The target is the PTS lactose/cellobiose transporter subunit IIA from Collinsella.

Target sequence: MSEIKQEAIDQFEMTCFSIVAQVGSARSCYLEAITCAENGDFEAARKLIDEGNVVFNAGHDAHMKLLQQEASGEELPFRIILLHAEDQLMSAEGFRILAERFITVYQRMGAST

Starting antibody Fv, with heavy (HC) and light (LC) chains each numbered sequentially: VH: QVQLQESGPGLVKPSETLSLTCTVSGFSVSGYSNHWVRQAPGKGLEWLGVIFPGGITAYNTPFTSRLTISVDTSKNQFSLKLSSVTAADTAVYYCAREDTLAFDHWGQGTLVTVSS VL: EIVLTQSPDFQSVTPKEKVTITCRASQSVTHLLHWYQQKPDQSPKLLIKHASTLLSGIPSRFSGSGSGTDFTLTINSLEAEDAATYYCQQHYYTFWTFGQGTKLEIK

Predicted structure:
């Protein structure tokens, strides 16, 4: 423990908070996309999916950097915030998948007329 | 409409605590990440810190020992306290809302002068 | 820490010209680079997020490009009202940081 510099601990914690913020923003985009699709605005829905994907990929890339650090032999501090970041990343990915399916459903409902 | 507005004393004595409040409207302060940024006269922008939804805070490295950011959801406000100020802390202080990693709305800014 | 270096620091420009401002990151920030405009005695205003996405209400003469470490803000056919200081800003997976600014003045 005393061998891990305080600067490295601060950067690790900031990375975890950033993952939470980034994937939280992505999830909000995906939920709003579903709302746009409910209202028949599929162009807006697609744009929101795309915006959500940008920030989701940023969170995913930050998570991959942590994995690469650990794989390279760096010790990472264990913190509850890392577990929270993992939970939020999985949640946002689930909402991405569901938002795509809801858009398809609403498009099919409109096409039957 | 989304609005943010800084308030607090414009003059603070050296070694004392600088205290500012940002009042927000058009959104819930707890629904977005909110930031403090400052700009010394004639200088560039300097990020100070953030408060996330849920109340967790993170601070720029030079300020970790002096800076506290807090939120009051009942008043739709978030606040900054910077302790042990010197003349180097003289700046315009901005609050800003973050959406998708960019600062999409800013307050007007308030000048705080640190002087005896 | 990711350092953003802008070029030029200052440029005197003529209306109707095409203006290019660059931002270089010390390490890759993917597409997570944002541009702000700050007019004298005003707060910053977000122009472009995620390297190239123009915010609603921003004139189409503004555009952004780049990824990784090298980014560009372009103003096609500069107008007098575009005299301002421009800042790039990033947040990839660490702290939020700003470039030092690029000041544009009208000749």

All structures and binding changes described here are computed predictions, not measurements.

## Variant 1

In the starting design, HC Asp99 has no steady target contact, while LC Tyr93 lies against target Ala62 and Lys65 and makes a backbone hydrogen bond to Thr15. Would you keep HC Asp99→Val + LC Tyr93→Leu or drop it?

Prediction: Keep it; modelled binding improves, and this becomes the running best. The pose shifts, with HC Val99 against target Ser28 and Cys29 and LC Leu93 against target Met14. HC Gly31 and Tyr32 gain hydrogen bonds to target Ser28 and Glu32, respectively, while HC Thr100 loses its bond to target Glu51. Replacing a carboxylate with a nonpolar group may let the heavy chain settle closer, but neither substitution can be credited alone.

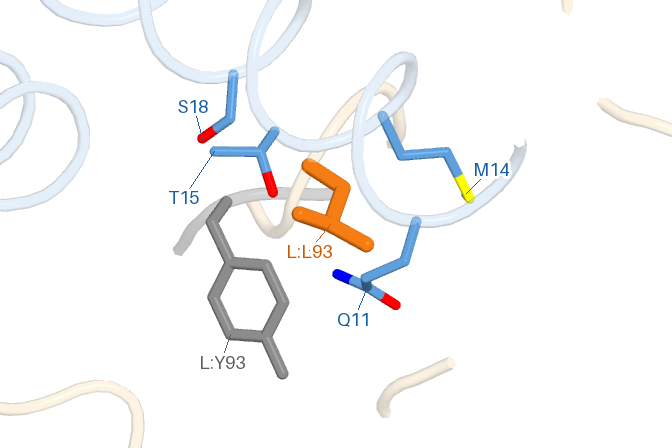
LC Tyr93→Leu, with the old binder laid onto the new pose, the old side chain gray, the new one orange, and target Gln11, Met14, Thr15 and Ser18 blue. Here and below, any dashes link polar atoms that lie close in one sampled model; the text counts only contacts that most of the models share.

## Variant 2

HC Arg97, in CDR-H3, forms a salt bridge with target Glu32. How does HC Arg97→Val change binding?

Prediction: It erodes predicted binding. No reliable pose emerges, so the new contacts are unknown. Valine cannot pair with a carboxylate, which may explain the loss, although arginine could also be supporting the loop's shape.

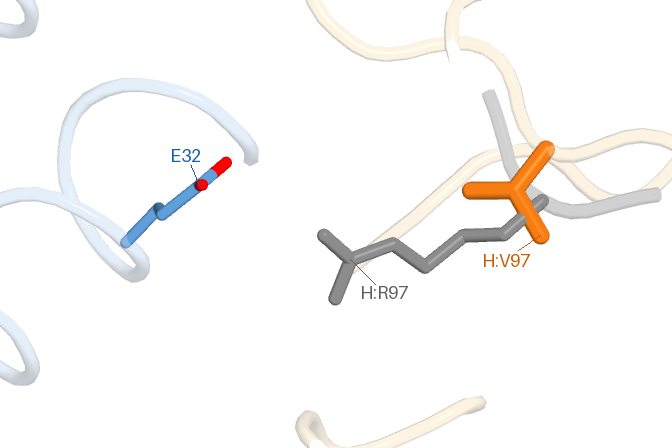
HC Arg97→Val beside target Glu32.

## Variant 3

HC Thr100, also in CDR-H3, touches target Cys29, Glu51 and Val55, and its backbone hydrogen-bonds to Ser25. Would HC Thr100→Val bind better or worse than the running best?

Prediction: Far worse, by the model, which cannot place the binder with confidence. Valine is nearly the same shape as threonine but has a methyl in place of the hydroxyl. This suggests that the polar group matters here, close to target Glu51.

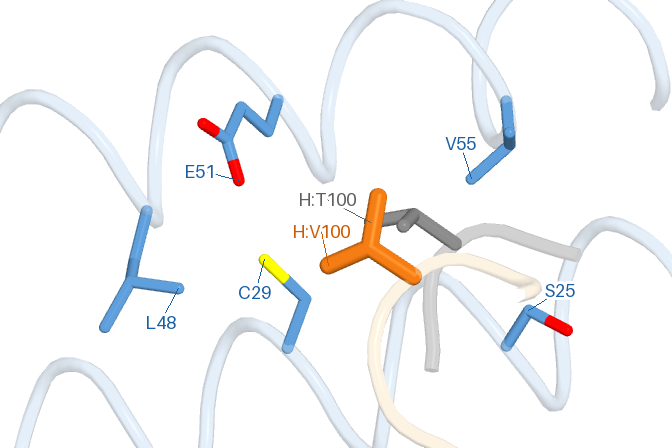
HC Thr100→Val among target Ser25, Cys29, Glu51 and Val55.

## Variant 4

Next to HC Thr100 and its contacts with target Cys29 and Glu51, HC Leu101 rests against target Gln22, Ser25 and Val55, with a backbone hydrogen bond to Ser25. With HC Thr100→Val + HC Leu101→Met, would the binder hold on more firmly?

Prediction: No, it is expected to hold far less firmly, and its pose is uncertain. The valine alone already causes a large predicted loss. Methionine does not rescue it, and its own effect cannot be separated.

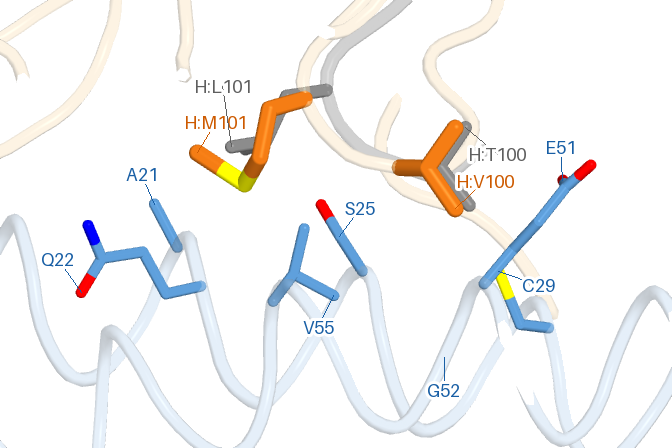
HC Thr100→Val + HC Leu101→Met near target Gln22, Ser25, Cys29, Glu51 and Val55.

## Variant 5

LC His91, in CDR-L3, contacts target Ser18, Ala21 and Gln22. Would you keep LC His91→Ser or drop it?

Prediction: Either way; computed binding hardly shifts, and the running best retains histidine. The serine only grazes target Gln22, but LC Tyr92 gains a backbone hydrogen bond to that residue and HC Leu101 reaches target Ala21. Meanwhile, HC Tyr32 and Arg97 lose their polar links to target Glu32. The gains and losses plausibly cancel.

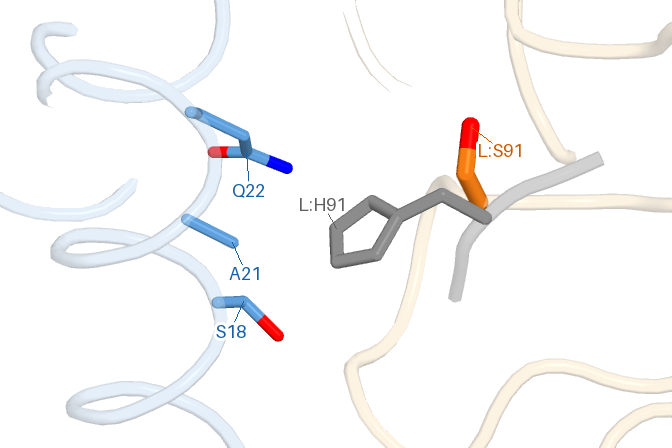
LC His91→Ser beside target Ser18, Ala21 and Gln22.

## Variant 6

HC Leu101 sits among target Gln22, Ser25 and Val55. What does HC Leu101→Gln do to binding?

Prediction: It weakens modelled binding and leaves no dependable pose. Glutamine puts a polar amide where leucine offers hydrocarbon to target Val55. Burying an amide without suitable hydrogen-bond partners is costly, which may be the trouble here.

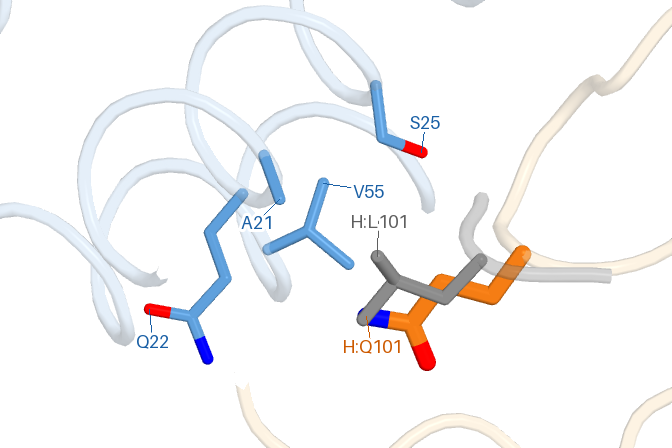
HC Leu101→Gln with target Ala21, Gln22, Ser25 and Val55.

## Variant 7

HC Tyr32, in CDR-H1, touches target Ser28 and hydrogen-bonds to Glu32, the salt-bridge partner of HC Arg97. Would HC Tyr32→Leu + HC Arg97→Lys bind better or worse than the running best?

Prediction: Worse, according to the model, with no trustworthy pose. Leucine lacks tyrosine's hydroxyl, and lysine keeps arginine's charge but has less reach and a different bonding geometry. Either substitution could disturb the contacts with target Glu32.

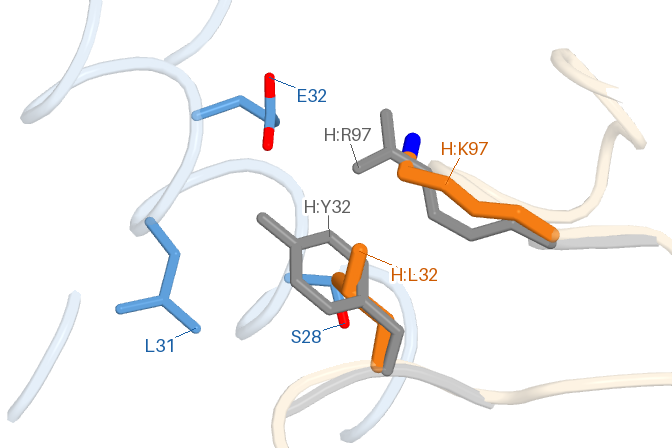
HC Tyr32→Leu + HC Arg97→Lys, laid onto the earlier design's pose, with target Ser28, Leu31 and Glu32.

## Variant 8

HC Thr100 lies between target Ser25 and Cys29 on one side and Glu51 and Val55 on the other. Would HC Thr100→Trp give a firmer hold?

Prediction: No, the predicted hold is far weaker, and the binder cannot be placed reliably. The indole ring is probably too bulky for this spot between helical residues. Since valine also fares badly, the position appears to need a side chain that is both small and polar.

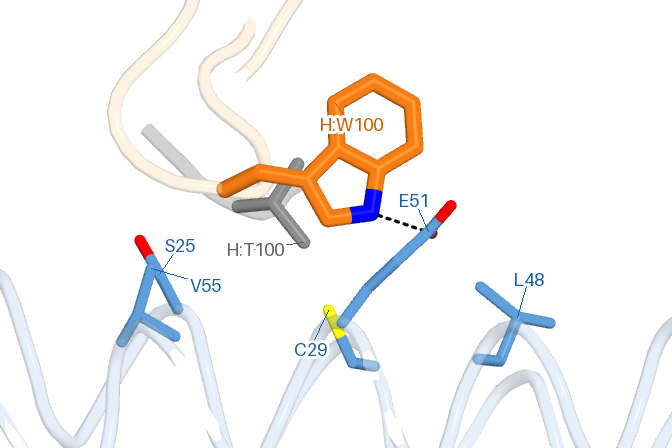
HC Thr100→Trp among target Ser25, Cys29, Leu48, Glu51 and Val55.

## Variant 9

HC Arg97 pairs with target Glu32, and LC Phe95, in CDR-L3, leans on target Met14. Would you keep HC Arg97→Lys + LC Phe95→Ile or drop it?

Prediction: Drop it; computed binding suffers, and the pose is unresolved. Every variant that replaces HC Arg97 loses ground, hinting that lysine is an imperfect stand-in. Lysine is never tried alone, however, so the isoleucine may contribute.

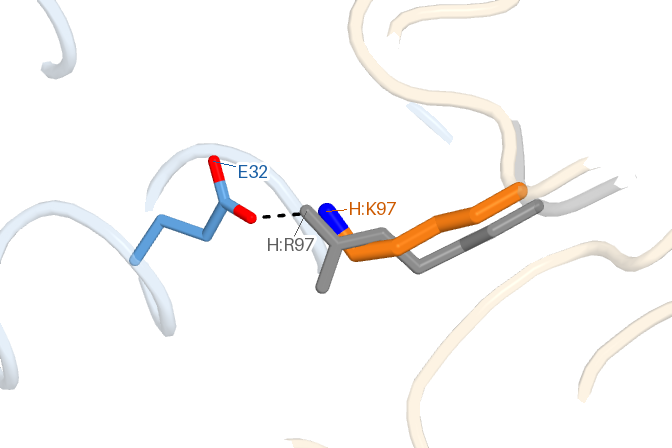
HC Arg97→Lys beside target Glu32.

## Variant 10

HC Ala58, in CDR-H2, makes no lasting contact with the target. Briefly, how does HC Ala58→Leu change binding?

Prediction: It boosts predicted binding and joins the running best. Leucine reaches target Phe17, and covering that aromatic ring with a longer nonpolar side chain is the likely benefit. This apparently outweighs some lost light-chain packing, including that of LC Leu93 on target Met14 and LC Thr94 on target Phe17.

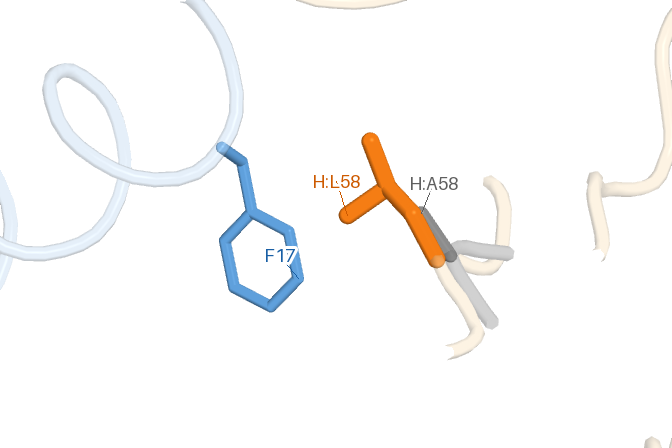
HC Ala58→Leu beside target Phe17.

## Variant 11

HC Phe103, in CDR-H3, has no consistent target contact. Would HC Phe103→Leu bind better or worse than the running best?

Prediction: Worse in the model, so phenylalanine stays. Leucine makes no steady contact either, and the contacts do not explain the result. The ring may support the loop or the pairing of the two chains.

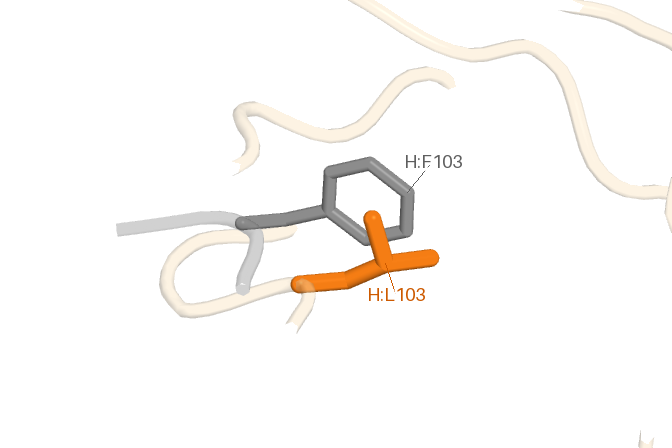
HC Phe103→Leu, with no target residue close enough to be drawn.

## Variant 12

HC Val29, in CDR-H1, has no stable target contact. HC Ile56, in CDR-H2, touches target His84, and LC Thr94, in CDR-L3, touches target Met14. With HC Val29→Ala + HC Ile56→Arg + LC Thr94→Phe, would the binder hold on more firmly?

Prediction: No, it is expected to hold far less firmly, and no convincing pose is found. Arginine may bring charge into largely nonpolar surroundings, or alanine may loosen CDR-H1. The three effects cannot be separated.

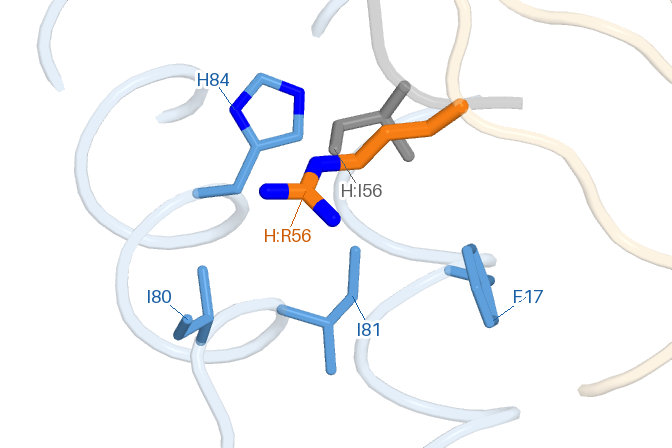
HC Ile56→Arg near target Phe17, Ile80, Ile81 and His84.

## Variant 13

LC His31, in CDR-L1, has no steady partner on the target, while LC His91 touches target Ala21 and LC Thr94 touches target Met14. Would you keep LC His31→Leu + LC His91→Ser + LC Thr94→Tyr or drop it?

Prediction: Keep it; modelled binding improves greatly, and all three substitutions enter the running best. LC Tyr94 lies along a target helix, covering Met14, Phe17, Ser18 and Ala21, with a backbone hydrogen bond to Ser18. LC Leu31 meets target Val54, and LC Ser91 makes a backbone hydrogen bond to target Gln22. The pose shifts, restoring the bond from HC Thr100 to target Glu51 as CDR-H1 gives up its bonds to target Ser28 and Glu32.

The added nonpolar packing is a plausible source of the gain. Serine alone makes little difference in variant 5, though here it might leave room for the new ring.

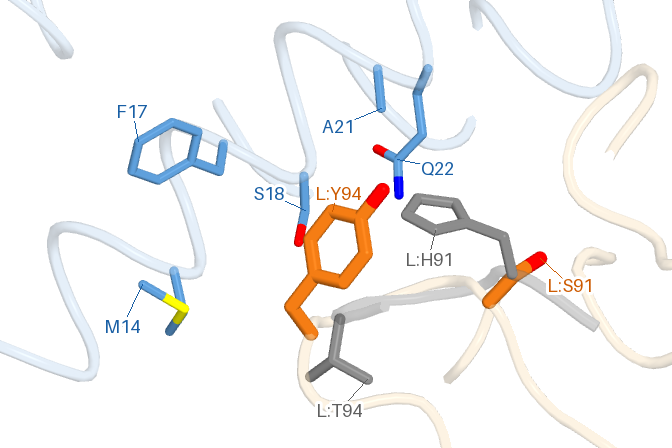
LC Thr94→Tyr + LC His91→Ser with target Met14, Phe17, Ser18, Ala21 and Gln22.

## Variant 14

LC Ser91 and Tyr92 both make backbone hydrogen bonds to target Gln22. The tyrosine also lies against target Ala58 and Ala62 and hydrogen-bonds to Asp61, Lys65 and the backbone of Ala62. How does LC Ser91→Tyr + LC Tyr92→Phe change binding?

Prediction: It sharply erodes computed binding. LC Phe92 keeps only the backbone bond to target Gln22, while LC Tyr91 trades its bond for packing against target Ala21 and Gln22. The pose moves, separating HC Thr100 from target Glu51 and LC Leu31 from target Val54. The missing hydroxyl at LC 92 and the added bulk at LC 91 could both be responsible.

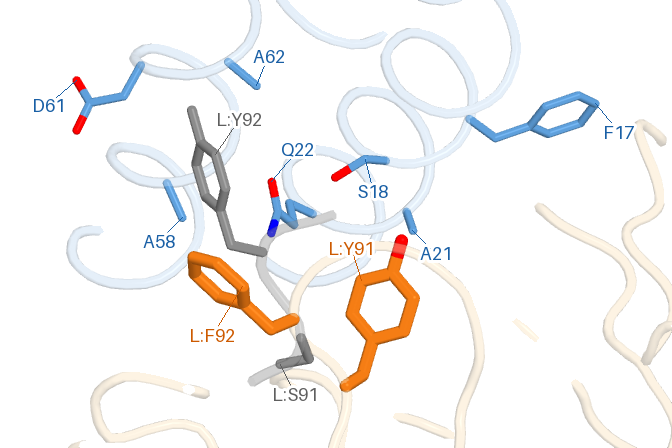
LC Ser91→Tyr + LC Tyr92→Phe near target Ala21, Gln22, Ala58, Asp61 and Ala62.

## Variant 15

LC Thr30, in CDR-L1, touches target Ala58 and Asp61, and LC Tyr94 covers target Met14, Phe17, Ser18 and Ala21. Would LC Thr30→Ser + LC Tyr94→Phe bind better or worse than the running best?

Prediction: Neither; predicted binding is about the same, and the pair is not carried forward. LC Phe94 keeps the tyrosine's contacts, suggesting that the ring matters more than its hydroxyl and making it a less likely culprit in variant 12. LC Ser30 touches only target Ala58, and LC Tyr92 loses its hydrogen bond to target Asp61, with little net effect.

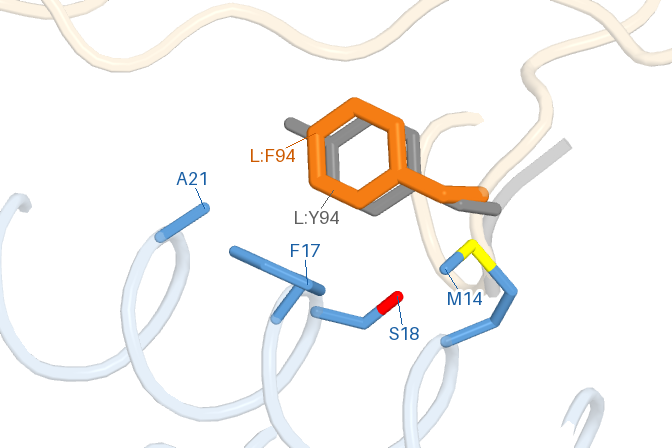
LC Tyr94→Phe with target Met14, Phe17, Ser18 and Ala21.

## Variant 16

LC Phe95 rests against target Met14. Would LC Phe95→Pro give a firmer hold?

Prediction: Yes, the modelled hold is firmer, and proline joins the running best. It only brushes target Met14, while LC Tyr92 gains packing against target Asp61. These contacts hardly explain the gain. Proline restricts the backbone and may steady CDR-L3 in a shape that suits its neighbours.

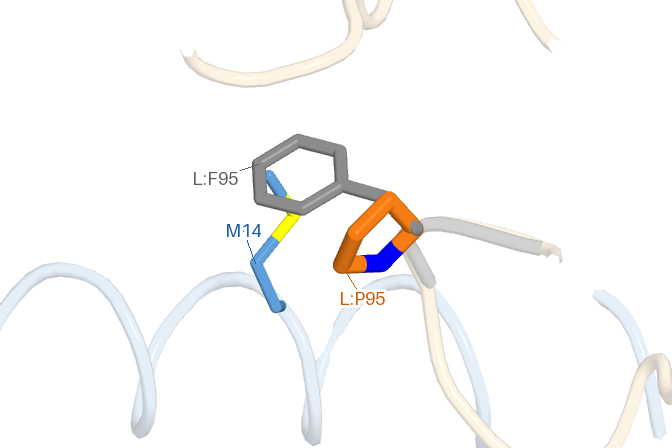
LC Phe95→Pro beside target Met14.

## Variant 17

HC Leu58 now contacts target Met14 and Phe17. Would you keep HC Leu58→Val or drop it?

Prediction: Either way; computed binding stays about level, and leucine remains. Valine touches the same residues, while HC Phe52 gains contact with target Ala21 and HC Leu101 with target Ser25. Either branched nonpolar side chain seems sufficient for this patch.

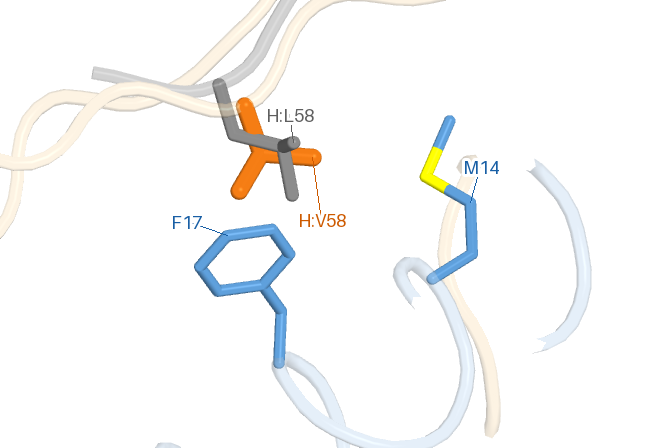
HC Leu58→Val beside target Met14 and Phe17.

## What the target wants

The overall best is variant 16, which is predicted to bind far better than the start. It carries HC Ala58→Leu + HC Asp99→Val + LC His31→Leu + LC His91→Ser + LC Tyr93→Leu + LC Thr94→Tyr + LC Phe95→Pro.

Final sequence: VH: QVQLQESGPGLVKPSETLSLTCTVSGFSVSGYSNHWVRQAPGKGLEWLGVIFPGGITLYNTPFTSRLTISVDTSKNQFSLKLSSVTAADTAVYYCAREVTLAFDHWGQGTLVTVSS VL: EIVLTQSPDFQSVTPKEKVTITCRASQSVTLLLHWYQQKPDQSPKLLIKHASTLLSGIPSRFSGSGSGTDFTLTINSLEAEDAATYYCQQSYLYPWTFGQGTKLEIK

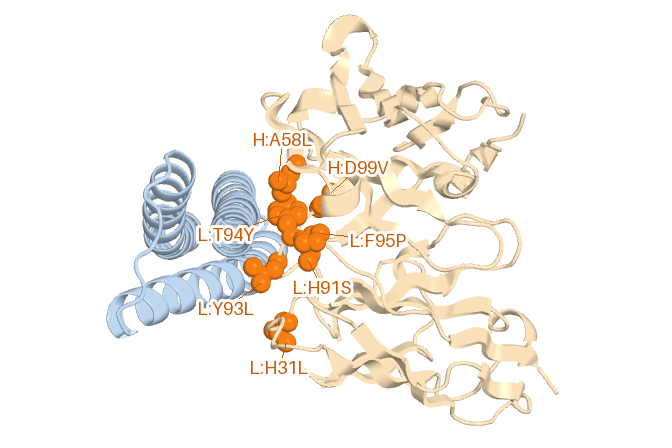
The whole final complex, with the target pale blue, the binder pale orange and the side chains that differ from the start as orange spheres.

The predictions favor nonpolar cover for the helical face bearing target Met14, Phe17 and Ala21. That means tyrosine or phenylalanine at LC 94 and leucine or valine at HC 58, alongside HC Phe52 and Ile56. Leucine also suits HC 101, which spans target Ala21, Gln22 and Val55, and appears to suit LC 31, against target Val54.

At the charged parts of the site, they favor polar partners: HC Thr100 and LC Lys49 for target Glu51, and LC Tyr92 for target Asp61 and Lys65. CDR-L3 fares best with a small serine at LC 91 and proline at LC 95.

The predictions argue against valine or tryptophan at HC 100, glutamine at HC 101, and tyrosine at LC 91 combined with phenylalanine at LC 92. They also favor keeping HC Arg97 and Phe103, although neither is a steady contact in the final interface.